User: The target is an NADPH-dependent FMN reductase-like domain-containing protein from Sphingomonadaceae.

Target sequence: MTVIATSARRGSLASFENAYAVAIQLRENTGIDQFVVGTDNPLQPFRVSRCRPQHPEHLLAMVA

Starting binder: SLRKKILKEKKKEDLKELRIFVKKLRGIPGIRAENIIRILEFFINLYKKMLKNAKSSLMKDEYKVRIEALEEVKEEFIKEN

Structure prediction before any mutation:
Amino acid sequence: MTVIATSARRGSLASFENAYAVAIQLRENTGIDQFVVGTDNPLQPFRVSRCRPQHPEHLLAMVA
Amino acid sequence: SLRKKILKEKKKEDLKELRIFVKKLRGIPGIRAENIIRILEFFINLYKKMLKNAKSSLMKDEYKVRIEALEEVKEEFIKEN
Repeated sequence: MTVIATSARRGSLASFENAYAVAIQLRENTGIDQFVVGTDNPLQPFRVSRCRPQHPEHLLAMVA
Repeated sequence: SLRKKILKEKKKEDLKELRIFVKKLRGIPGIRAENIIRILEFFINLYKKMLKNAKSSLMKDEYKVRIEALEEVKEEFIKEN
């Protein structure tokens, strides 16, 4: 089942560990707080955003 | 029945995978218990949406088993933390 999160050829955001690492890197590079957000797409369940999600249940982690 | 045996094995596998997943999350510097609970609840809700849209009874049963496993692992984690 963890393999489901890795089906994307598009990059490193297929797992939470990867999304969180990207968020840390972006926070360091930009100086802007980052959010790891859940999505309704089971093939891409996590993404990184500089915007707080409108649905609070989708906010999984904040890197400040 | 054979179907029930398959689903029991799927739940056993789901529990094993989810416990490993939680252990990996615990190892991330800066991750707190509340983050892990949010991630588990997020997956519970995601699989509930998939269950509502499932096309076959086998898919429905597999999603139900996954939800049960997620809820059990969440409760285990809460009791431990």

Reply: All structures and binding effects here are predicted by computation, not measured in a laboratory.

User: The first mutant changes the binder's Leu25 to Tyr, Phe43 to Trp and Arg66 to His. Leu25 touches target Phe16, Phe43 touches Pro45 and Phe46, and Arg66 has no steady partner. Does the binder become less sticky?

Reply: Yes, it is predicted to be far less sticky. Tyr25 spreads over target Phe16, Glu17 and Tyr20, Trp43 hydrogen-bonds to Ser12, and His66 meets Arg9. But the binder shifts, and its Ile28 and Ile31 leave Phe16. The larger rings may disturb the fit, though no substitution can be singled out. The starting design remains the reference.

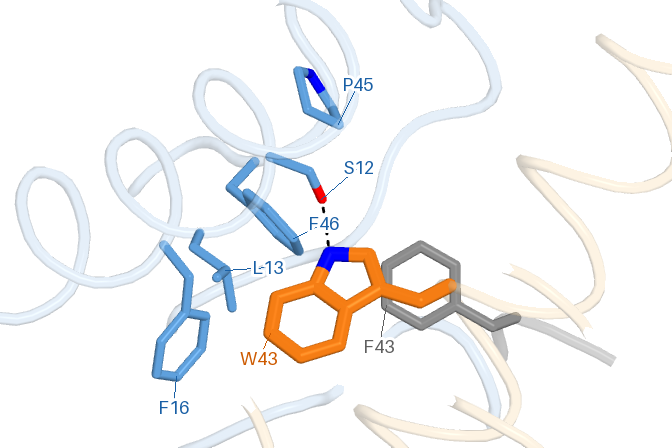
Phe43 to Trp near target Ser12, Leu13, Pro45 and Phe46, with the old side chain gray, the new one orange and target residues blue. Throughout, dashed lines are the polar contacts of just the one model drawn; the discussion ignores those that don't recur across predictions.

User: Suppose we swap binder Ile28 to Val and Leu46 to His. Ile28 sits in a loop against target Phe16, Glu17 and Tyr20; Leu46, in helix 2, touches Asp40 and Pro42. Is that an upgrade?

Reply: No, a large predicted downgrade. No reliable binding arrangement emerges, so any explanation is tentative: trimming one hydrophobic contact while making another polar may leave too little grip.

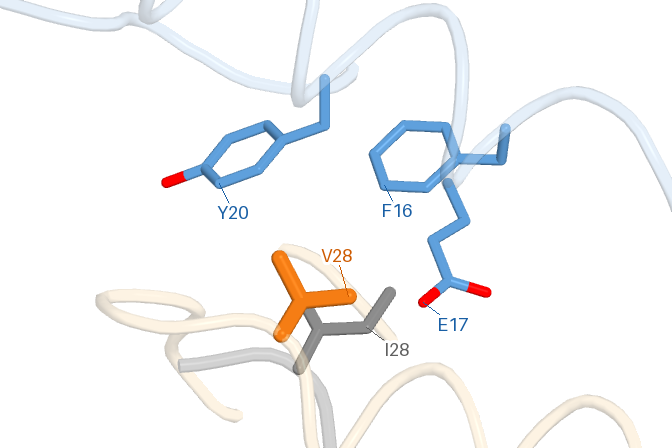
Ile28 to Val, with target Phe16, Glu17 and Tyr20.

User: Does Arg66 to Phe alone, at that unpartnered position in helix 3, make a weaker binder?

Reply: Yes, weaker in the prediction. Phe66 lies against target Arg9, and binder Leu18 and Phe43 reach Leu13, but the binder moves and Ile31 loses target Tyr20. The shift may cost more than the ring gains.

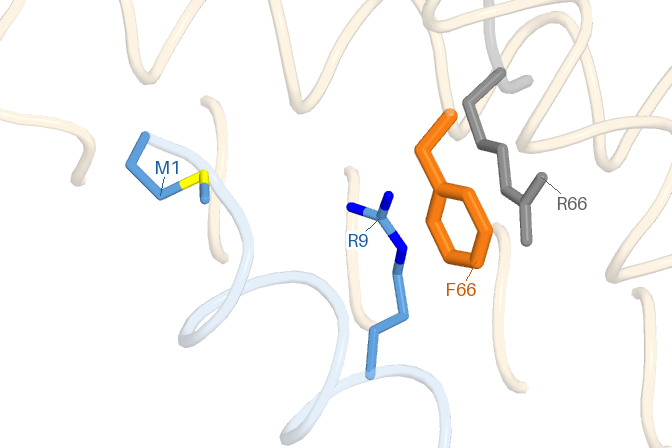
Arg66 to Phe, with target Met1 and Arg9.

User: Does binder Leu46 to Ser, at the contact with target Asp40 and Pro42, tighten or loosen the modelled complex?

Reply: It loosens it greatly. Ser46 finds no lasting partner, and as the binder shifts, its Phe43 leaves target Pro45 and Met50 leaves Pro42. Serine is probably too small and polar to cover this proline-bearing loop.

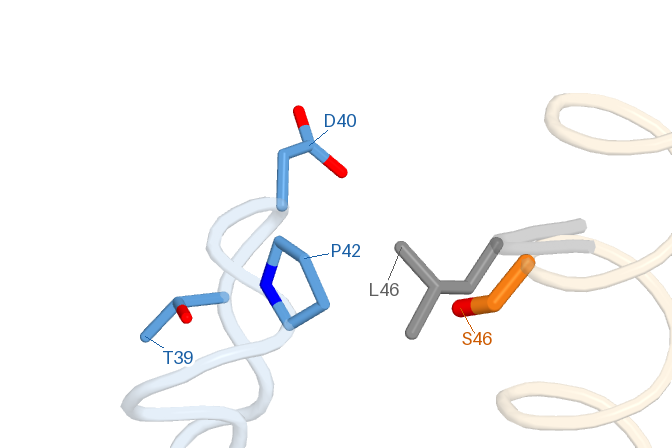
Leu46 to Ser, with target Thr39, Asp40 and Pro42.

User: Next come Ile28 to Met and Phe42 to His. Ile28 covers target Phe16, Glu17 and Tyr20, while Phe42, in helix 2, rests on Gly38, Thr39, Pro45 and Leu60. Is the binder stickier?

Reply: Yes, it is predicted to be stickier, and this mutant becomes the reference. His42 keeps much of the packing and hydrogen-bonds to the target backbone at Thr39 and Pro45, while Met28 holds Tyr20. The binder resettles, bringing helix 1 against target Leu13 and Glu17. A ring that also satisfies backbone groups plausibly helps, but Met28 may contribute too.

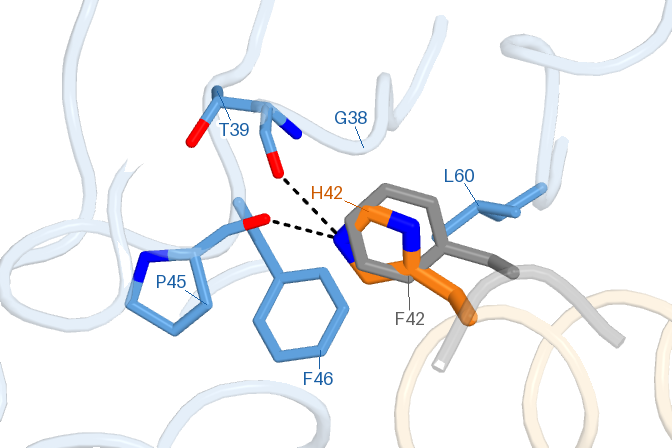
Phe42 to His, with target Gly38, Thr39, Pro45, Phe46 and Leu60.

User: In this reference, binder Arg66 grazes target Leu13. With Arg66 to Phe now, does the binder become less sticky?

Reply: No, about equally sticky by prediction, so it is not kept. Phe66 again meets target Arg9, and binder Glu17 trades Leu13 for a salt bridge with Arg10. The earlier penalty seems to depend on how the binder sits.

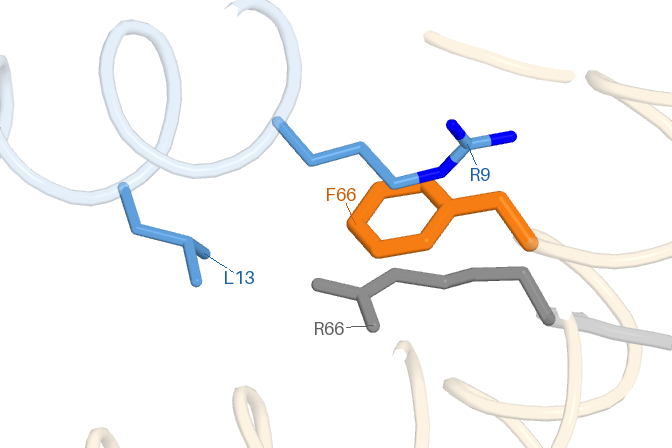
Arg66 to Phe, with target Arg9 and Leu13.

User: Suppose we make Ile31 to Lys, Asn35 to Lys and His42 to Glu. Ile31 touches target Tyr20, Asn35 bonds to the Leu60 backbone, and His42 to those of Thr39 and Pro45. An upgrade?

Reply: No, a steep computed downgrade. The binder docks differently: Lys31 meets target Ile24 and Glu28, while Lys35 only brushes Glu28 and Glu42 only brushes Tyr20. Together, the charges probably dismantle the packing and backbone bonds that locate helix 2.

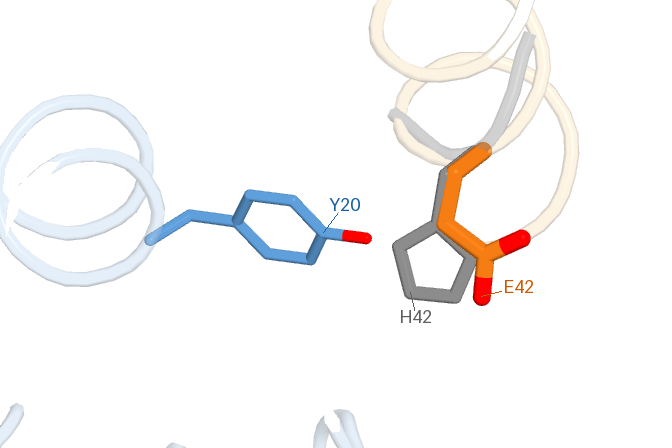
His42 to Glu near target Tyr20, with the old binder laid onto the new pose.

User: Binder Leu25, in helix 1, and Ile39, in helix 2, both press on target Phe16. Do Leu25 to Asn and Ile39 to Trp make a weaker binder?

Reply: Yes, much weaker in the model, with no trustworthy placement on the target. Asparagine may be too polar for Phe16, tryptophan too bulky, or both.

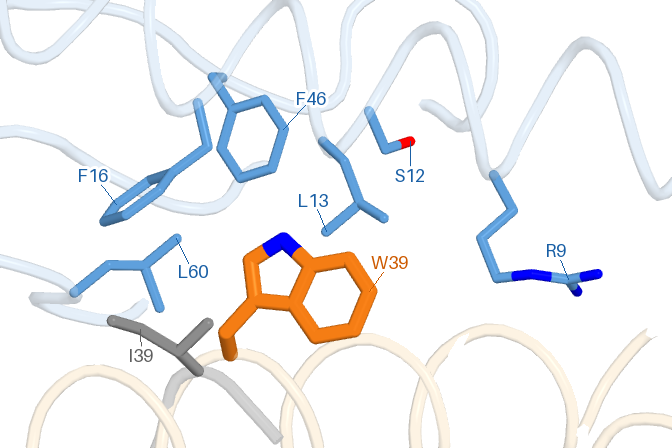
Ile39 to Trp, with target Leu13, Phe16, Phe46 and Leu60.

User: Binder Phe21, in helix 1, contacts target Leu13 and Phe16. Does Phe21 to Leu tighten or loosen the modelled complex?

Reply: It loosens it. Leu21 keeps Leu13 but loses Phe16. Binder Met28 and Ile31 take up Phe16, yet Lys24 loses its salt bridge to target Glu17, and Arg38 its bond to the Pro56 backbone. The aromatic ring probably spans this hydrophobic patch better.

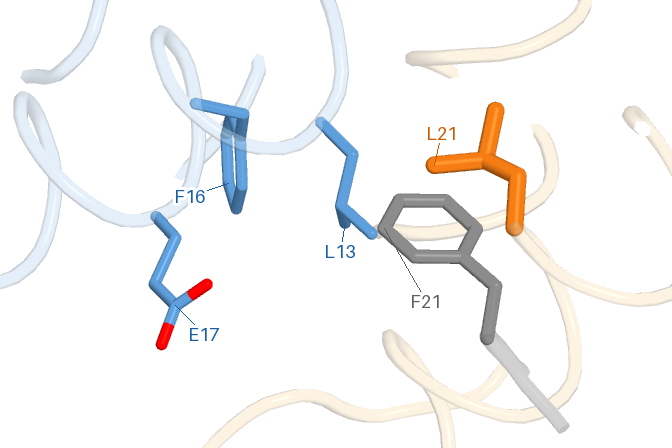
Phe21 to Leu, with target Leu13, Phe16 and Glu17.

User: Does Ile39 to Val, at the contact with target Phe16, make the binder stickier?

Reply: No, predicted stickiness is about equal, and Ile39 stays. Val39 keeps Phe16 and adds Leu60, although binder Lys24 loses target Glu17. A slightly smaller branched hydrophobe apparently does the same job.

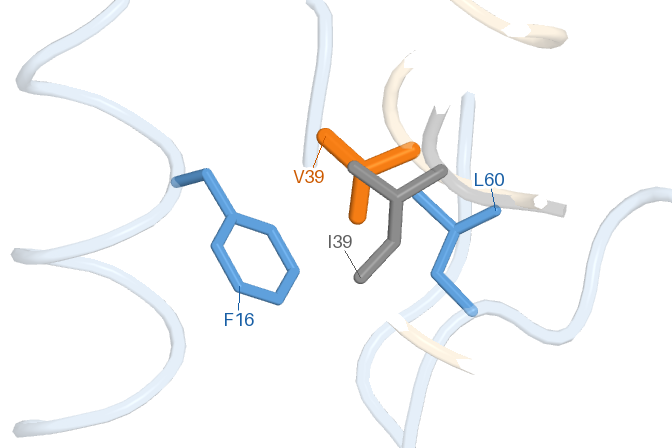
Ile39 to Val, with target Phe16 and Leu60.

User: Binder Tyr47, in helix 2, hydrogen-bonds to the backbone of target Gly11. With Tyr47 to Trp, does the binder become less sticky?

Reply: No, it is modelled as about equally sticky, and Tyr47 stays. Trp47 rests on target Ala8 and Arg9, and binder Glu62 gains a backbone hydrogen bond with Arg9. These gains seem to offset the lost bond.

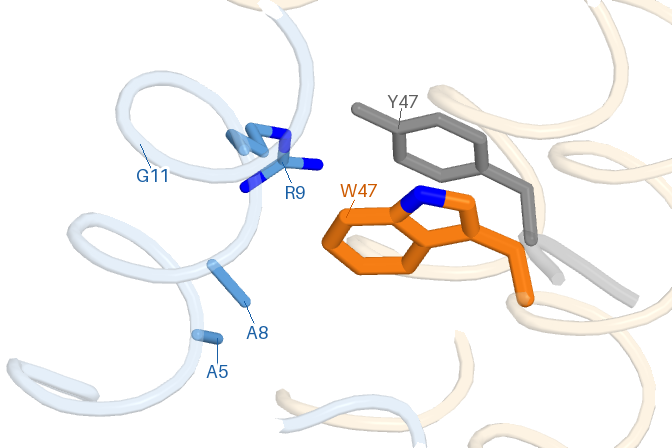
Tyr47 to Trp, with target Ala8, Arg9 and Gly11.

User: Suppose we combine Lys10 to Leu, Lys24 to Arg and Arg66 to Phe. Lys10, in helix 1, has no steady contact, Lys24 pairs with target Glu17, and Arg66 skims Leu13. An upgrade?

Reply: Yes, a predicted upgrade, and all three enter the reference. Leu10 nestles against target Thr2, Ala5 and Arg9, Phe66 also meets Arg9, and Arg24 only grazes Glu17. Binder Glu13 and Glu17 form salt bridges with Arg10. Since Phe66 alone brought no gain, the new Leu10 packing is a plausible contributor, but it is never tested separately.

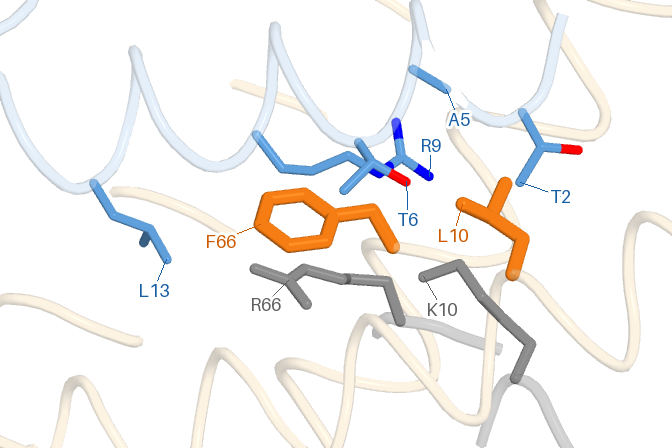
Lys10 to Leu and Arg66 to Phe, with target Thr2, Ala5 and Arg9.

User: Binder Lys74, in helix 3, has no steady target contact. Does Lys74 to Ile make a weaker binder?

Reply: No, predicted binding is essentially unchanged, and Lys74 stays. Ile74 also misses the target, which probably explains the indifference.

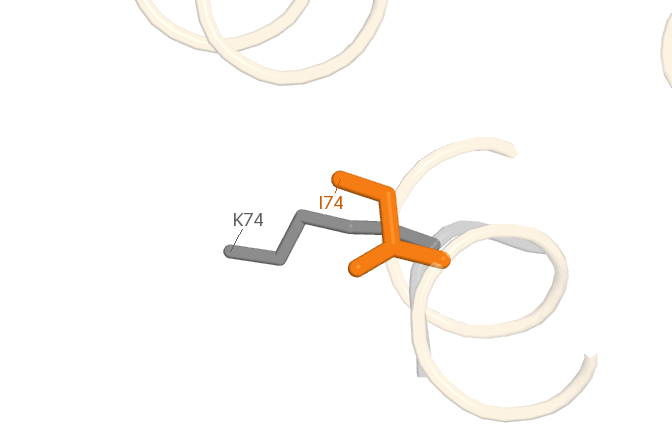
Lys74 to Ile, with no target residue close enough to draw.

User: Binder Glu17, in helix 1, forms a salt bridge with target Arg10. Does Glu17 to Pro tighten or loosen the modelled complex?

Reply: It loosens it. Pro17 scarcely reaches target Arg10 and Leu13. Binder Glu13 also loses Arg10, and Leu10 slips off Ala5 and Arg9. Proline cannot donate a helical backbone hydrogen bond, so it may distort this stretch.

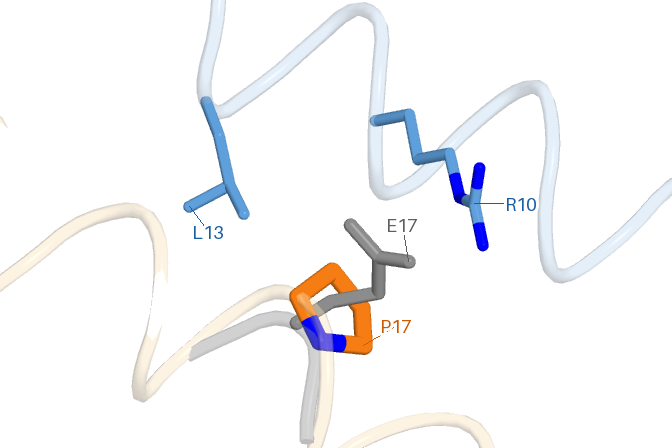
Glu17 to Pro, with target Arg10 and Leu13.

User: Binder Leu58, in helix 3, touches target Met1. Does Leu58 to Phe make the binder stickier?

Reply: No, about equally sticky in the prediction, so Leu58 stays. Phe58 has no stable contact, suggesting that touching the tip of the target chain matters little.

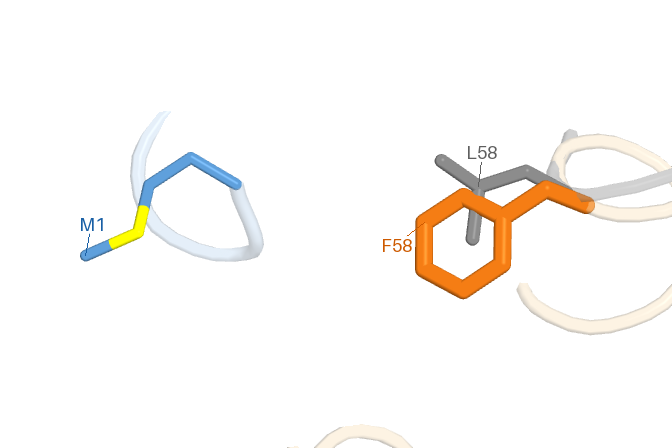
Leu58 to Phe, with target Met1.

User: In helix 1, binder Ile6 brushes target Thr2, and Glu17 pairs with Arg10. With Ile6 to Val and Glu17 to Gly, does the binder become less sticky?

Reply: No, computed stickiness is about the same, and neither is kept. Val6 settles onto Thr2, while the salt bridges from binder positions 13 and 17 to Arg10 disappear. Unless Val6 compensates, those bridges look dispensable, and proline's penalty more likely came from its effect on the helix.

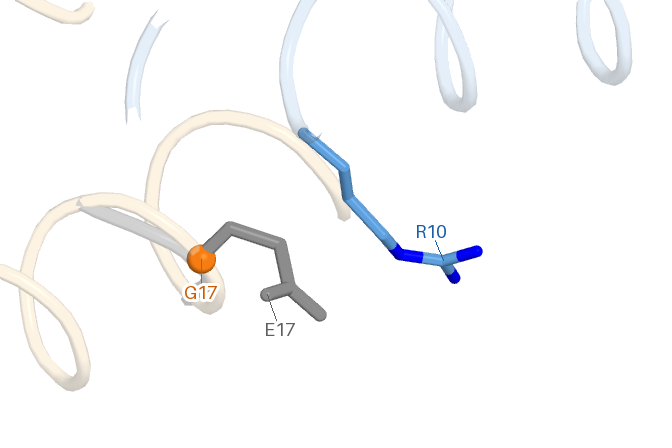
Glu17 to Gly, with target Arg10.

User: Suppose we swap Leu46 to His and Phe66 to Val. Leu46 covers target Asp40, Pro42 and Pro45, and Phe66 touches Arg9. An upgrade?

Reply: No, a major predicted downgrade. His46 retains only Pro42, while Val66 still touches Arg9. Binder His42 loses its bond to Thr39, and Met50 leaves Pro42. This fits the poor showing of every polar replacement for Leu46, though Val66 may share the blame.

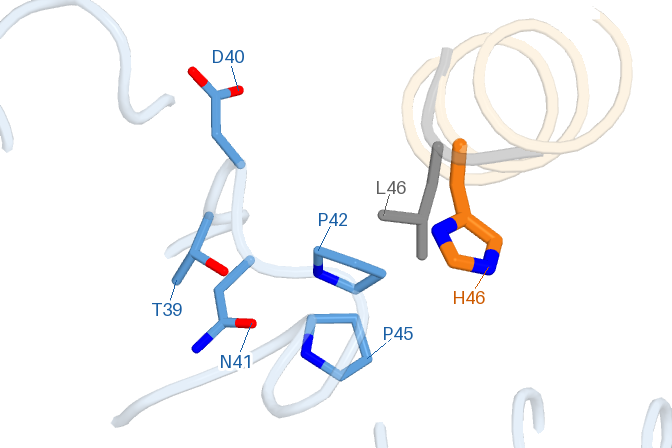
Leu46 to His, with target Asp40, Pro42 and Pro45.

User: Binder Ile20, in helix 1, has no steady target contact. Does Ile20 to Asp make a weaker binder?

Reply: No, a stronger one by prediction, and it becomes the reference. Asp20 has no steady partner either, so the contacts do not explain the gain.

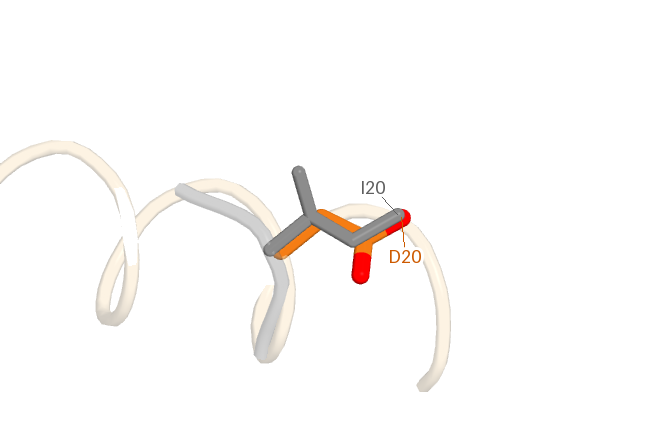
Ile20 to Asp, with no target residue close enough to draw.

User: Binder Arg24 now forms a salt bridge with target Glu17, and Ile39 touches Phe16. Do Arg24 to Tyr and Ile39 to Phe tighten or loosen the modelled complex?

Reply: They loosen it greatly. Tyr24 hydrogen-bonds to Glu17, and Phe39 reaches target Leu13, Phe16 and Phe46, but binder Leu46 loses Pro45. Crowding at position 39 would fit the tryptophan result, although the lost charge pair could also matter.

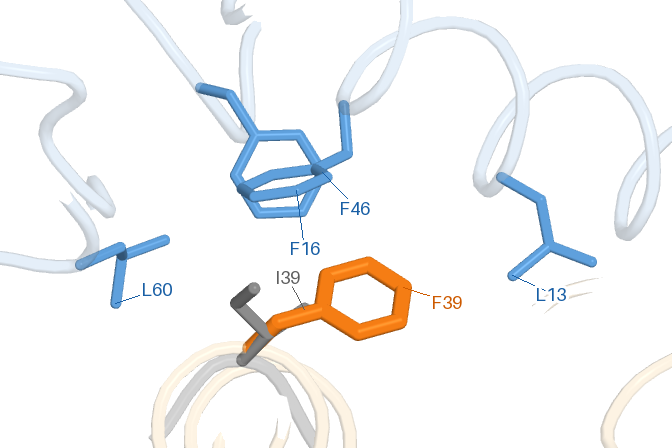
Ile39 to Phe, with target Leu13, Phe16, Phe46 and Leu60.

User: Which design is best overall?

Reply: It carries Lys10 to Leu, Ile20 to Asp, Lys24 to Arg, Ile28 to Met, Phe42 to His and Arg66 to Phe. It is predicted to bind far better than the start, with a confidently modelled interface.

Final binder: SLRKKILKELKKEDLKELRDFVKRLRGMPGIRAENIIRILEHFINLYKKMLKNAKSSLMKDEYKVFIEALEEVKEEFIKEN

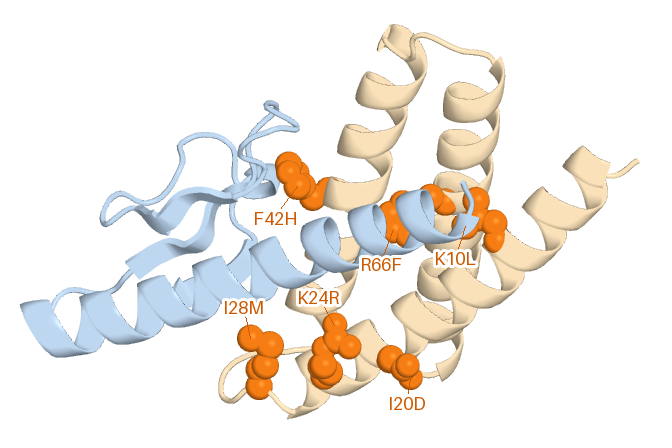
The whole final complex, with the target pale blue, the binder pale orange and side chains that differ from the start as orange spheres.

User: What does this target want from a binder?

Reply: The predictions favor hydrophobic cover for target Leu13, Phe16 and Tyr20: an aromatic ring at binder position 21, Leu25, Met28 and Ile31 around it, and a compact Ile or Val at 39. Along helix 2, they favor Leu46 against target Pro42 and Pro45, Phe43 against Phe46, and backbone hydrogen bonds from Asn35, Arg38 and His42.

The best design also sets Leu10 and Phe66 against target Arg9 and pairs Arg24 with Glu17, though these are favored only as a group. Asp20 helps for no visible reason, while the salt bridges to target Arg10 seem less important.

The predictions argue against serine at binder position 46, proline at 17 and shrinking Phe21. On the weaker evidence of combined substitutions, they also disfavor histidine at 46, large rings at 39, and charges at 31, 35 and 42.